Interviewer: What is the target, and where does the binder sit?

Designer: It is an acyl carrier protein from a Cyclobacteriaceae bacterium. An antibody Fv is modelled against its helices and adjoining loops, where acidic side chains lie beside exposed hydrophobic ones. Every structure and effect on binding here comes from computation, not experiment.

Interviewer: The target sequence is: MSDISHFIQVKVADTLGVKPDEVNPDEEFMSLGLDSMHAIFLIDEIEKEYNVEINPHSFWEFPTINSFAGNLKKKLTK

The starting design is: VH: QVQLQQSGAELVKPGASVKLSCKASGYTSKHAIVYWVKQRPGQGLEWIGEIDPGNDDTNFNEKFKSKATLTVDKSSSTAYMQLSSLTSEDSAVYYCTRGRFFKYWGQGTLVTVSA VL: DIQMTQSPASLSVSVGETVTITCRASENVYFQVAWYQQKQGKSPQLLVYAASFLADGVPSRFSGSGSGTQYSLKINSLQSEDFGSYYCQHQYSYPYTFGGGTKLEIK

Predicted complex (target, then binder):
Amino acid sequence: MSDISHFIQVKVADTLGVKPDEVNPDEEFMSLGLDSMHAIFLIDEIEKEYNVEINPHSFWEFPTINSFAGNLKKKLTK
Amino acid sequence: QVQLQQSGAELVKPGASVKLSCKASGYTSKHAIVYWVKQRPGQGLEWIGEIDPGNDDTNFNEKFKSKATLTVDKSSSTAYMQLSSLTSEDSAVYYCTRGRFFKYWGQGTLVTVSA
Amino acid sequence: DIQMTQSPASLSVSVGETVTITCRASENVYFQVAWYQQKQGKSPQLLVYAASFLADGVPSRFSGSGSGTQYSLKINSLQSEDFGSYYCQHQYSYPYTFGGGTKLEIK
């Protein structure tokens, strides 16, 4: 699991009130219990950490921790 | 605070092309996406497309995919939109924007296509 | 493509009144809705993002609400500087589309 995936997993776990290893990084965000308001705050944290802009639709286009992290890593290394 | 300065008004003939510019100041991330929006006189707004200056990835409204070409010059923090094969339907004000939910807007560039 | 059907198209009201402008999305946009104000001859300005969050510097008399396919912008106690055009937009999926606009005029 990438450093980006781990960062996001920790933030999702904080939001849900669980431990990071209880968060399946291949489960869809909404299936994990995140709502659209959580998505806005999560995206804010990611933008701050990696100094990037993330389209609002990305949460739905890349709807798992691993898929979101993979897309972000591709964006950052190109 | 980001400021977006767009190029001046254009008066052009049908069939020509025009290249509009959008220069950012107040410094943003190299991955700060530039969006382009069309507004015809007395009408609403249309999203044209966007470009990520960090990797040159683009996404377009299908309506504009053959009309608009988006590029960036990273060294000058300037984004460009070229509009090709101009017709009277292309007469509009064109805005550049940056930021999630189009937080920052340029002042707009009026393009008038006239015979 | 997701359509945003905005109403009313125009509204004539007095300073101090309360106004509600609505947008109906043709499918669920999951709160990914923005509202913009455009004064005559000026660029649009972001008022509300993610359905209910006020952009920086926007007075608290503005509020956004909604869910699913139905979203609203409310302006309490209108001020003279609030007259102009208002647009909703979704950013849930490509293409991002705008509502047709609401022209807010002084009565």
């Amino acid at each position: 699991m990438s450093d980006i995936s781990h960062f996001i997993q920790v933030k999702v776990a904080d939001t849900l009130g669980v431990k990071p290893d209880e968060v399946n990084p291949d489960e869809e965000f909404m299936s994990l219990g995140l709502d659209s308001m959580h998505a806005i705050f999560l995206i804010d944290e990611i933008e701050k950490e990696y100094n990037v802009e993330i389209n609002p639709h990305s949460f739905w286009e890349f709807p798992t921790i691993n898929s979101f992290a993979g897309n972000l890593k591709k964006k950052l290394t190109k | 605070q980001v400021q977006l300065q767009q190029s001046g008004a254009e008066l052009v003939k049908p069939g020509a092309s025009v290249k509009l510019s959008c220069k950012a100041s107040g410094y943003t991330s190299k991955h700060a996406i530039v969006y382009w929006v069309k507004q015809r006189p007395g009408q609403g707004l249309e999203w044209i497309g966007e470009i990520d200056p960090g990797n040159d990835d683009t996404n377009f409204n299908e309506k504009f995919k053959s009309k608009a070409t988006l590029t960036v010059d990273k060294s000058s923090s300037t984004a460009y939109m070229q509009l090709s094969s101009l017709t009277s339907e292309d007469s509009a004000v064109y805005y550049c924007t940056r930021g999630r939910f189009f937080k920052y807007w340029g002042q707009g560039t009026l393009v008038t296509v006239s015979a | 493509d997701i359509q945003m059907t905005q109403s009313p198209a125009s509204l004539s009201v007095s300073v101090g009144e309360t106004v509600t402008i609505t947008c109906r999305a043709s499918e669920n946009v999951y709160f990914q809705v923005a509202w913009y104000q455009q004064k005559q001859g000026k660029s649009p300005q972001l008022l509300v993002y993610a359905a209910s969050f006020l952009a920086d510097g926007v007075p608290s008399r503005f509020s956004g609400s909604g869910s699913g396919t139905q979203y609203s912008l409310k302006i309490n106690s209108l001020q003279s500087e609030d007259f102009g055009s208002y647009y909703c937009q979704h950013q849930y999926s490509y293409p991002y589309t705008f509502g047709g606009g609401t022209k807010l005029e002084i009565k």

Numbering runs sequentially along each chain. Binder residues are marked heavy or light, and all others are the target's. What comes of heavy p.Glu50Leu + light p.Gln32Phe?

Designer: Computed binding goes down. Heavy Glu50 hydrogen-bonds to target Asn55, which leucine hardly reaches. Light Phe32 keeps the contact with Trp60 and adds Ser36, Ile40 and Pro56, but heavy Phe101 comes off Pro56. Neither swap can be blamed alone.

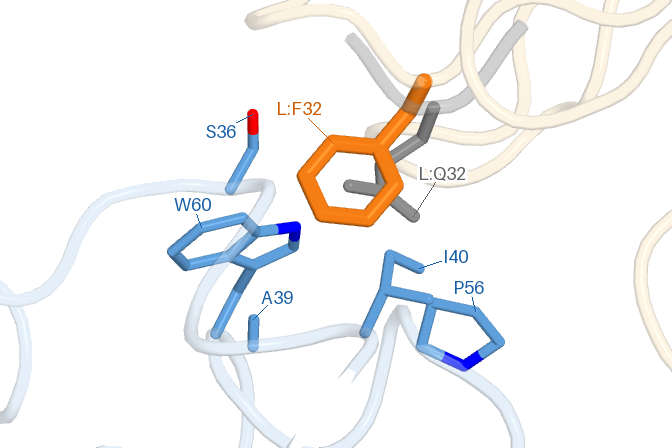
Light p.Gln32Phe near target Ser36, Ile40, Pro56 and Trp60, with the old side chain gray, the new one orange and target residues blue. Only one of the repeated predictions is pictured each time, with dashes for its possible hydrogen bonds; only those that persist from model to model count as bonds in the text.

Interviewer: And heavy p.Ile33Gln + heavy p.Arg100Phe + light p.Gln32Phe?

Designer: This mutant is far less likely to bind, by the model. In the template, meaning the best design so far, heavy Arg100 forms salt bridges with target Asp44 and Glu47, heavy Ile33 holds Glu53, and light Gln32 meets Trp60. The mutant cannot be placed reliably, so its contacts are unknown.

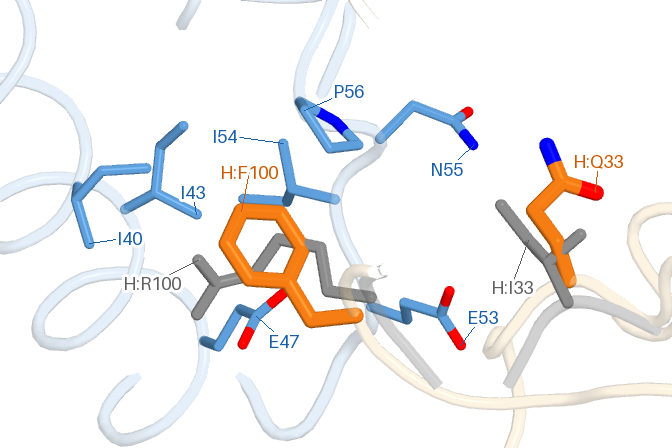
Heavy p.Arg100Phe + heavy p.Ile33Gln, laid onto the template's pose near target Glu47, Glu53 and Pro56.

Interviewer: What about heavy p.Arg100His alone?

Designer: It is predicted to impair binding. Histidine at this CDR-H3 position hydrogen-bonds to target Glu47 and touches Pro56, but the salt bridges and the backbone bond to Glu53 disappear. Shorter and mostly neutral, it probably cannot serve the acidic pair as arginine does.

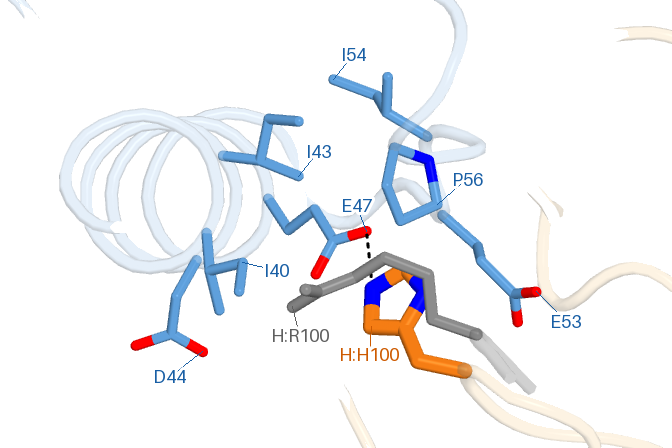
Heavy p.Arg100His near target Asp44, Glu47 and Pro56.

Interviewer: How does light p.Tyr94Thr fare?

Designer: It underperforms in silico. The CDR-L3 tyrosine rests against target His57, whereas threonine makes no lasting contact, presumably for lack of reach. A new hydrogen bond from heavy Tyr27 to Asn51 does not make up the difference.

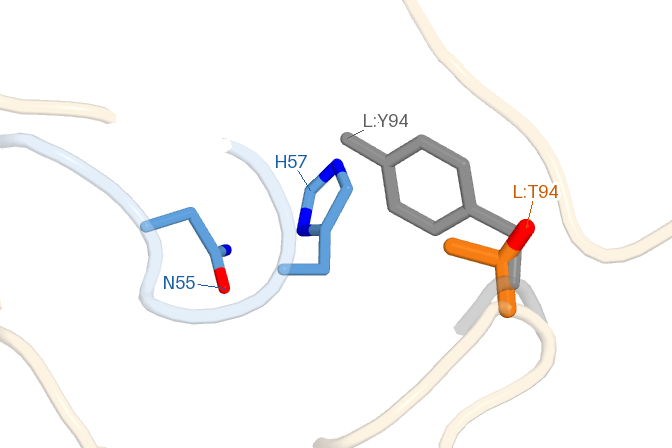
Light p.Tyr94Thr beside target Asn55 and His57.

Interviewer: What happens with light p.Gln32Leu + light p.Gln91Trp?

Designer: Computed binding goes up, and this becomes the template. Light Leu32, in CDR-L1, covers target Pro56 as well as Trp60, plausibly suiting those rings better than polar glutamine. Light Trp91 only grazes Pro56 and His57, giving up glutamine's packing and backbone hydrogen bond. The contacts point toward the leucine, but the swaps are not separated.

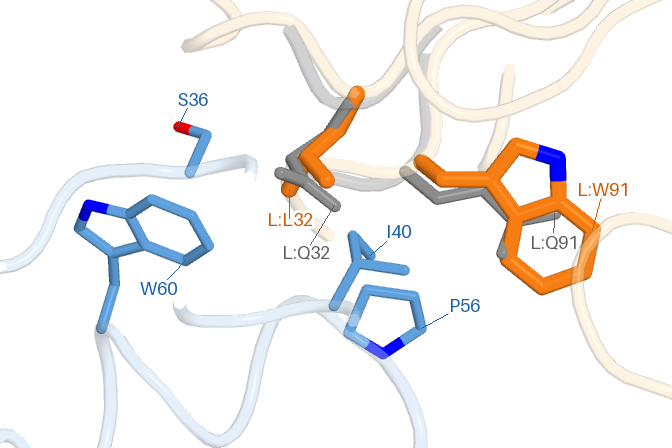
Light p.Gln32Leu + light p.Gln91Trp near target Pro56 and Trp60.

Interviewer: And heavy p.Tyr35Gln on that template?

Designer: The swap is expected to hurt. This CDR-H1 tyrosine hydrogen-bonds to target Glu53 and Asn55, while glutamine merely brushes Asn55. Heavy Ile33 and heavy Arg100 also stop packing against Glu53, suggesting that the tyrosine helps organize its surroundings.

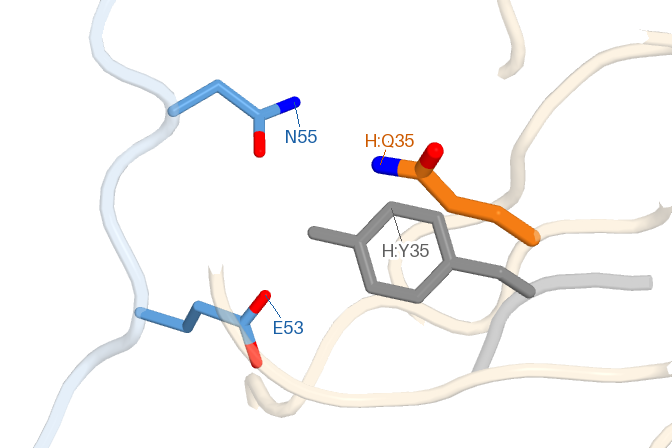
Heavy p.Tyr35Gln beside target Glu53 and Asn55.

Interviewer: What of heavy p.Tyr35Gly + light p.Leu32Val + light p.Tyr94Glu?

Designer: Computed binding falls sharply. Glycine abandons target Glu53 and Asn55, and valine keeps Trp60 but misses Pro56. Light Glu94 scarcely meets His57 and lacks the bond that the template's tyrosine makes to target Asn55. Any of these losses may contribute.

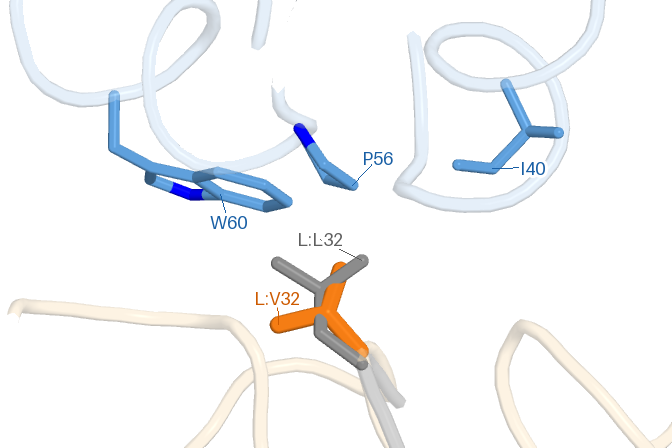
Light p.Leu32Val near target Ile40, Pro56 and Trp60.

Interviewer: How about heavy p.Arg100Tyr + light p.Phe53Ile?

Designer: The pair underperforms in silico. Heavy Tyr100 retains the backbone bond to target Glu53 and contact with Pro56, but cannot form salt bridges. In CDR-L2, light Phe53 spans Met37 and Phe41, whereas isoleucine reaches only Met37.

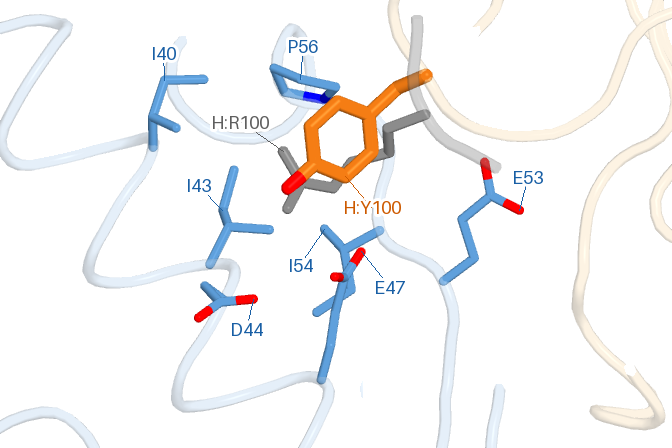
Heavy p.Arg100Tyr near target Asp44, Glu47, Glu53 and Pro56.

Interviewer: And heavy p.Tyr27Asn + light p.Trp91Gln + light p.Tyr92Phe?

Designer: Together they are predicted to improve binding, and all carry forward. Their own contacts explain little: heavy position 27 stays clear of the target, light 91 still skims Pro56 and His57, and light 92 still lies against Trp60. Nearby, light Leu32 and light Tyr96 gain packing with His57, and that tyrosine adds a hydrogen bond to target Asn55, so the benefit may be indirect. With light Gln91 restored, the tryptophan appears dispensable.

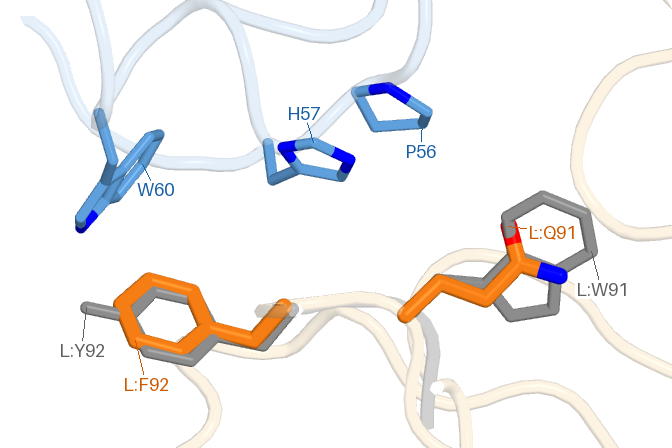
Light p.Tyr92Phe + light p.Trp91Gln near target Pro56, His57 and Trp60.

Interviewer: What does heavy p.Phe101Ile + light p.Tyr94Phe do?

Designer: By the model, it makes binding much less likely. Heavy Phe101 lies across target Ile40 and Pro56, and isoleucine holds neither. Light Phe94 keeps His57 but has no hydroxyl to offer target Asn55. Heavy Tyr35 also lets go of Glu53, so both nonpolar and polar contacts suffer.

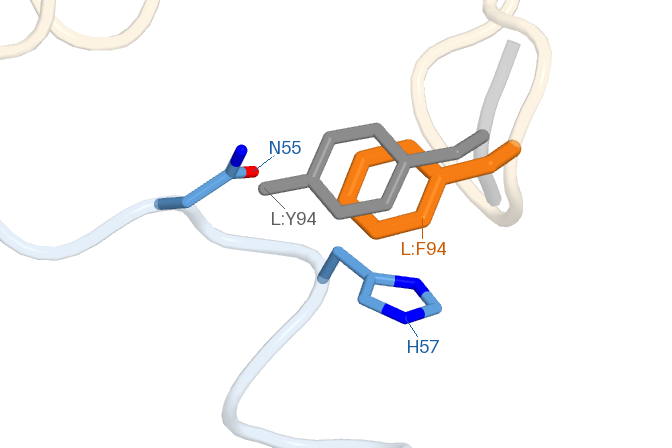
Light p.Tyr94Phe beside target Asn55 and His57.

Interviewer: And heavy p.Tyr35Phe + light p.Leu32Phe?

Designer: That mutant underperforms badly in silico. Heavy Phe35 touches target Asn55 but loses the hydrogen bonds to it and Glu53. Light Phe32 keeps Pro56 and trades His57 for Ser36, while the salt bridge from heavy Asp57 to Lys78 breaks. The missing hydroxyl, the bulkier ring or both could be responsible.

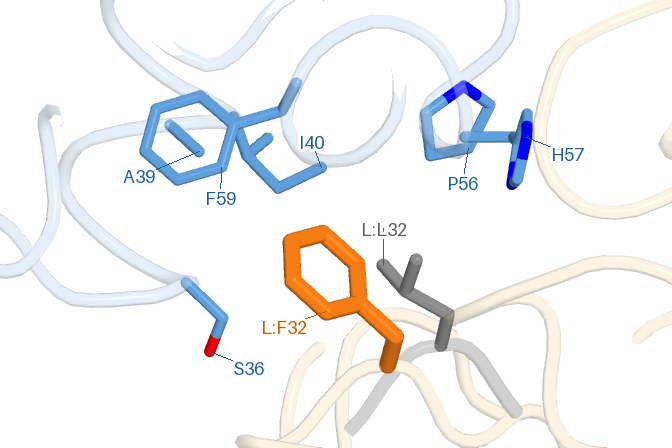
Light p.Leu32Phe near target Ser36, Pro56 and His57.

Interviewer: What is the prediction for heavy p.Arg100Leu?

Designer: A steep drop in computed binding. Of arginine's contacts, leucine preserves only target Pro56, and heavy Tyr35 loses Glu53 too. Although heavy Arg98 picks up a salt bridge to Glu53, hydrophobic bulk seems a poor substitute for a charge reaching Asp44 and Glu47.

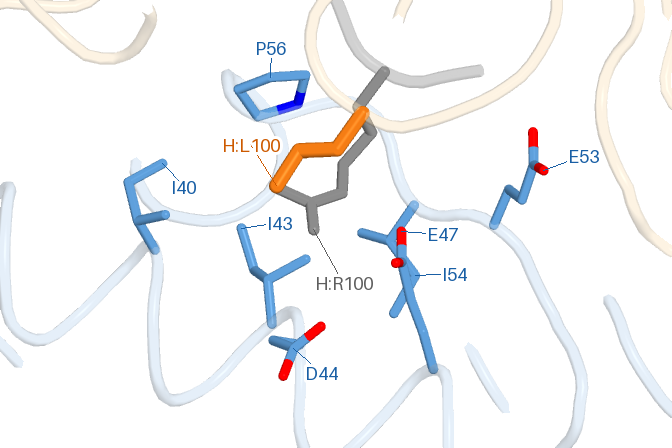
Heavy p.Arg100Leu near target Asp44, Glu47 and Pro56.

Interviewer: What about heavy p.His31Gly + heavy p.Ile33Arg + light p.Leu32Val?

Designer: These are expected to hurt greatly. Glycine gives up histidine's contact with target Val52. Heavy Arg33 touches target Asn55 instead of holding Glu53, and brings its positive charge near Lys75, which may repel it. Light Val32 meets Trp60 rather than Pro56 and His57. Each swap's share is unknown.

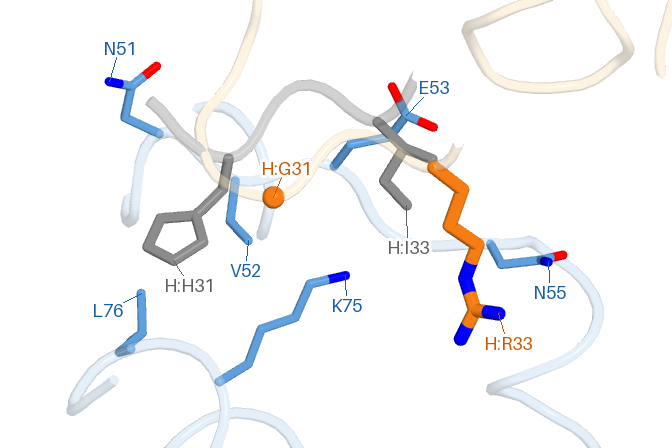
Heavy p.Ile33Arg + heavy p.His31Gly near target Val52, Glu53 and Lys75.

Interviewer: How does heavy p.Ser29Pro + light p.Phe92Leu compare?

Designer: It is less likely to bind, by the model. Proline still touches target Asn51 and leucine still touches Trp60, so the direct contacts do not explain it. Heavy Ile33 and heavy Tyr35 lose their packing against Glu53, perhaps reflecting a shifted CDR-H1.

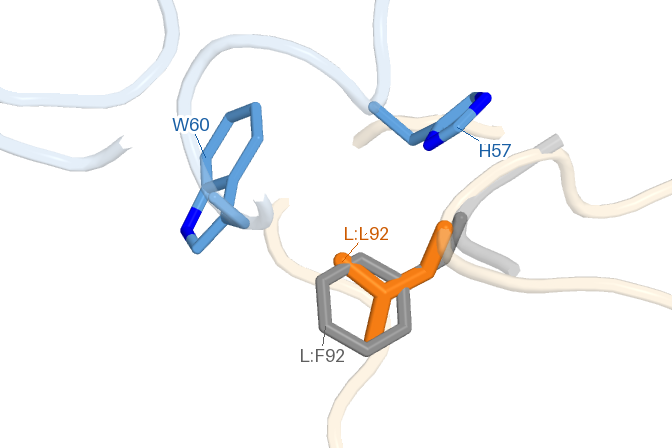
Light p.Phe92Leu beside target His57 and Trp60.

Interviewer: And heavy p.Arg100Tyr by itself?

Designer: It is predicted to impair binding. Tyrosine hydrogen-bonds to target Asp44, lies against Glu47 and Pro56, and keeps the backbone bond to Glu53. The salt bridges are gone, however. As with histidine, neutral polar contacts seem to replace them only partly.

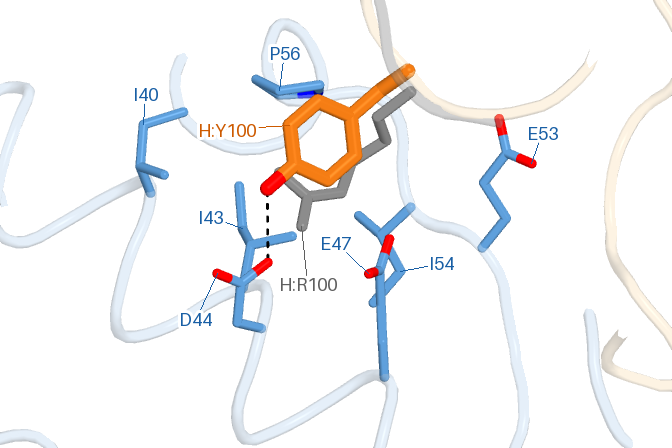
Heavy p.Arg100Tyr beside target Asp44, Glu47 and Glu53.

Interviewer: What follows from light p.Tyr94Gly?

Designer: Computed binding goes down a long way. The hydrogen bond to target Asn55 and the packing against His57 both vanish, and light Leu32 leaves His57 as well. Together with the threonine mutant, this suggests that the position needs tyrosine's reach; glycine may also loosen the loop.

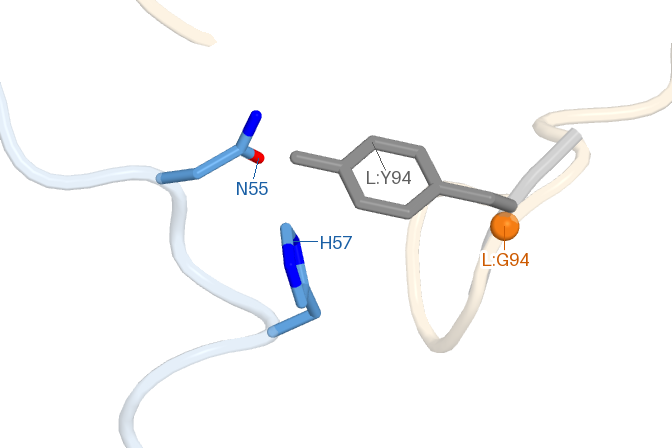
Light p.Tyr94Gly beside target Asn55 and His57.

Interviewer: And light p.Tyr30Ser?

Designer: Predicted binding is about the same, so the template stays. Serine still touches target Trp60, though the backbone hydrogen bond to Ser36 is lost. The ring at this CDR-L1 position apparently adds little.

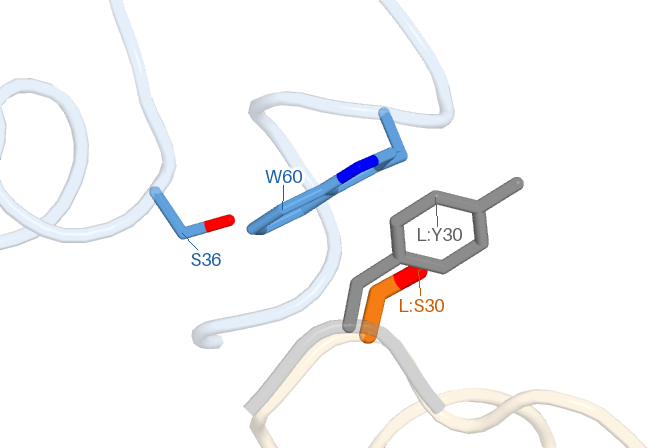
Light p.Tyr30Ser near target Ser36 and Trp60.

Interviewer: What about light p.Phe31Glu?

Designer: It outperforms the template in silico and is kept. Phenylalanine simply rests against target Ser36, whereas glutamate keeps that contact and adds a hydrogen bond. A carboxylate is plausibly a better partner for this small polar residue.

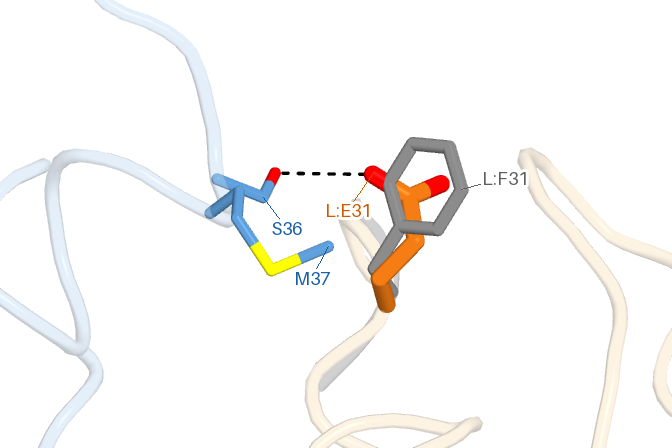
Light p.Phe31Glu beside target Ser36 and Met37.

Interviewer: Which design comes out best overall?

Designer: The one carrying heavy p.Tyr27Asn + light p.Phe31Glu + light p.Gln32Leu + light p.Tyr92Phe. By the model, it is far more likely to bind than the start, and its interface is confidently predicted.

Its sequence is: VH: QVQLQQSGAELVKPGASVKLSCKASGNTSKHAIVYWVKQRPGQGLEWIGEIDPGNDDTNFNEKFKSKATLTVDKSSSTAYMQLSSLTSEDSAVYYCTRGRFFKYWGQGTLVTVSA VL: DIQMTQSPASLSVSVGETVTITCRASENVYELVAWYQQKQGKSPQLLVYAASFLADGVPSRFSGSGSGTQYSLKINSLQSEDFGSYYCQHQFSYPYTFGGGTKLEIK

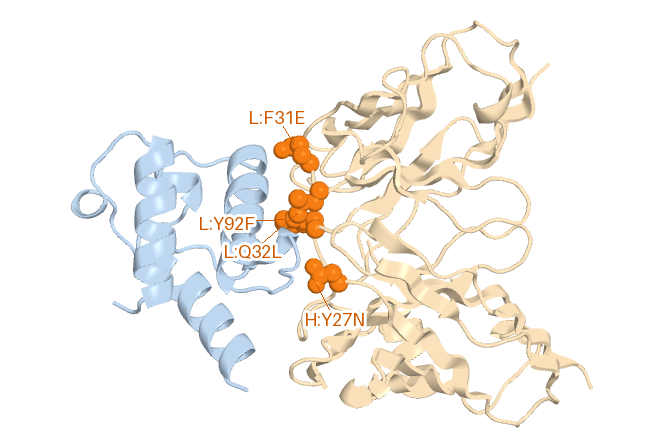
The whole final complex, with the target pale blue, the binder pale orange and side chains that differ from the start as orange spheres.

Interviewer: So what does this target want from a binder?

Designer: The predictions favor arginine at heavy 100, pairing with target Asp44 and Glu47. They favor tyrosines at heavy 35, bonding to target Glu53 and Asn55, and at light 94, reaching target Asn55 and His57. Light 31 does better with glutamate, a hydrogen-bond partner for Ser36. Single swaps support all of these.

The evidence is less direct for leucine at light 32 against Pro56, His57 and Trp60, phenylalanine at heavy 101 over Ile40 and Pro56, and phenylalanine at light 92 against Trp60, since those positions change only alongside others.

The predictions argue against removing the charge at heavy 100 or shortening either key tyrosine. More tentatively, they disfavor stripping those tyrosines' hydroxyls, putting phenylalanine or valine at light 32, and placing a positive charge at heavy 33, near target Lys75.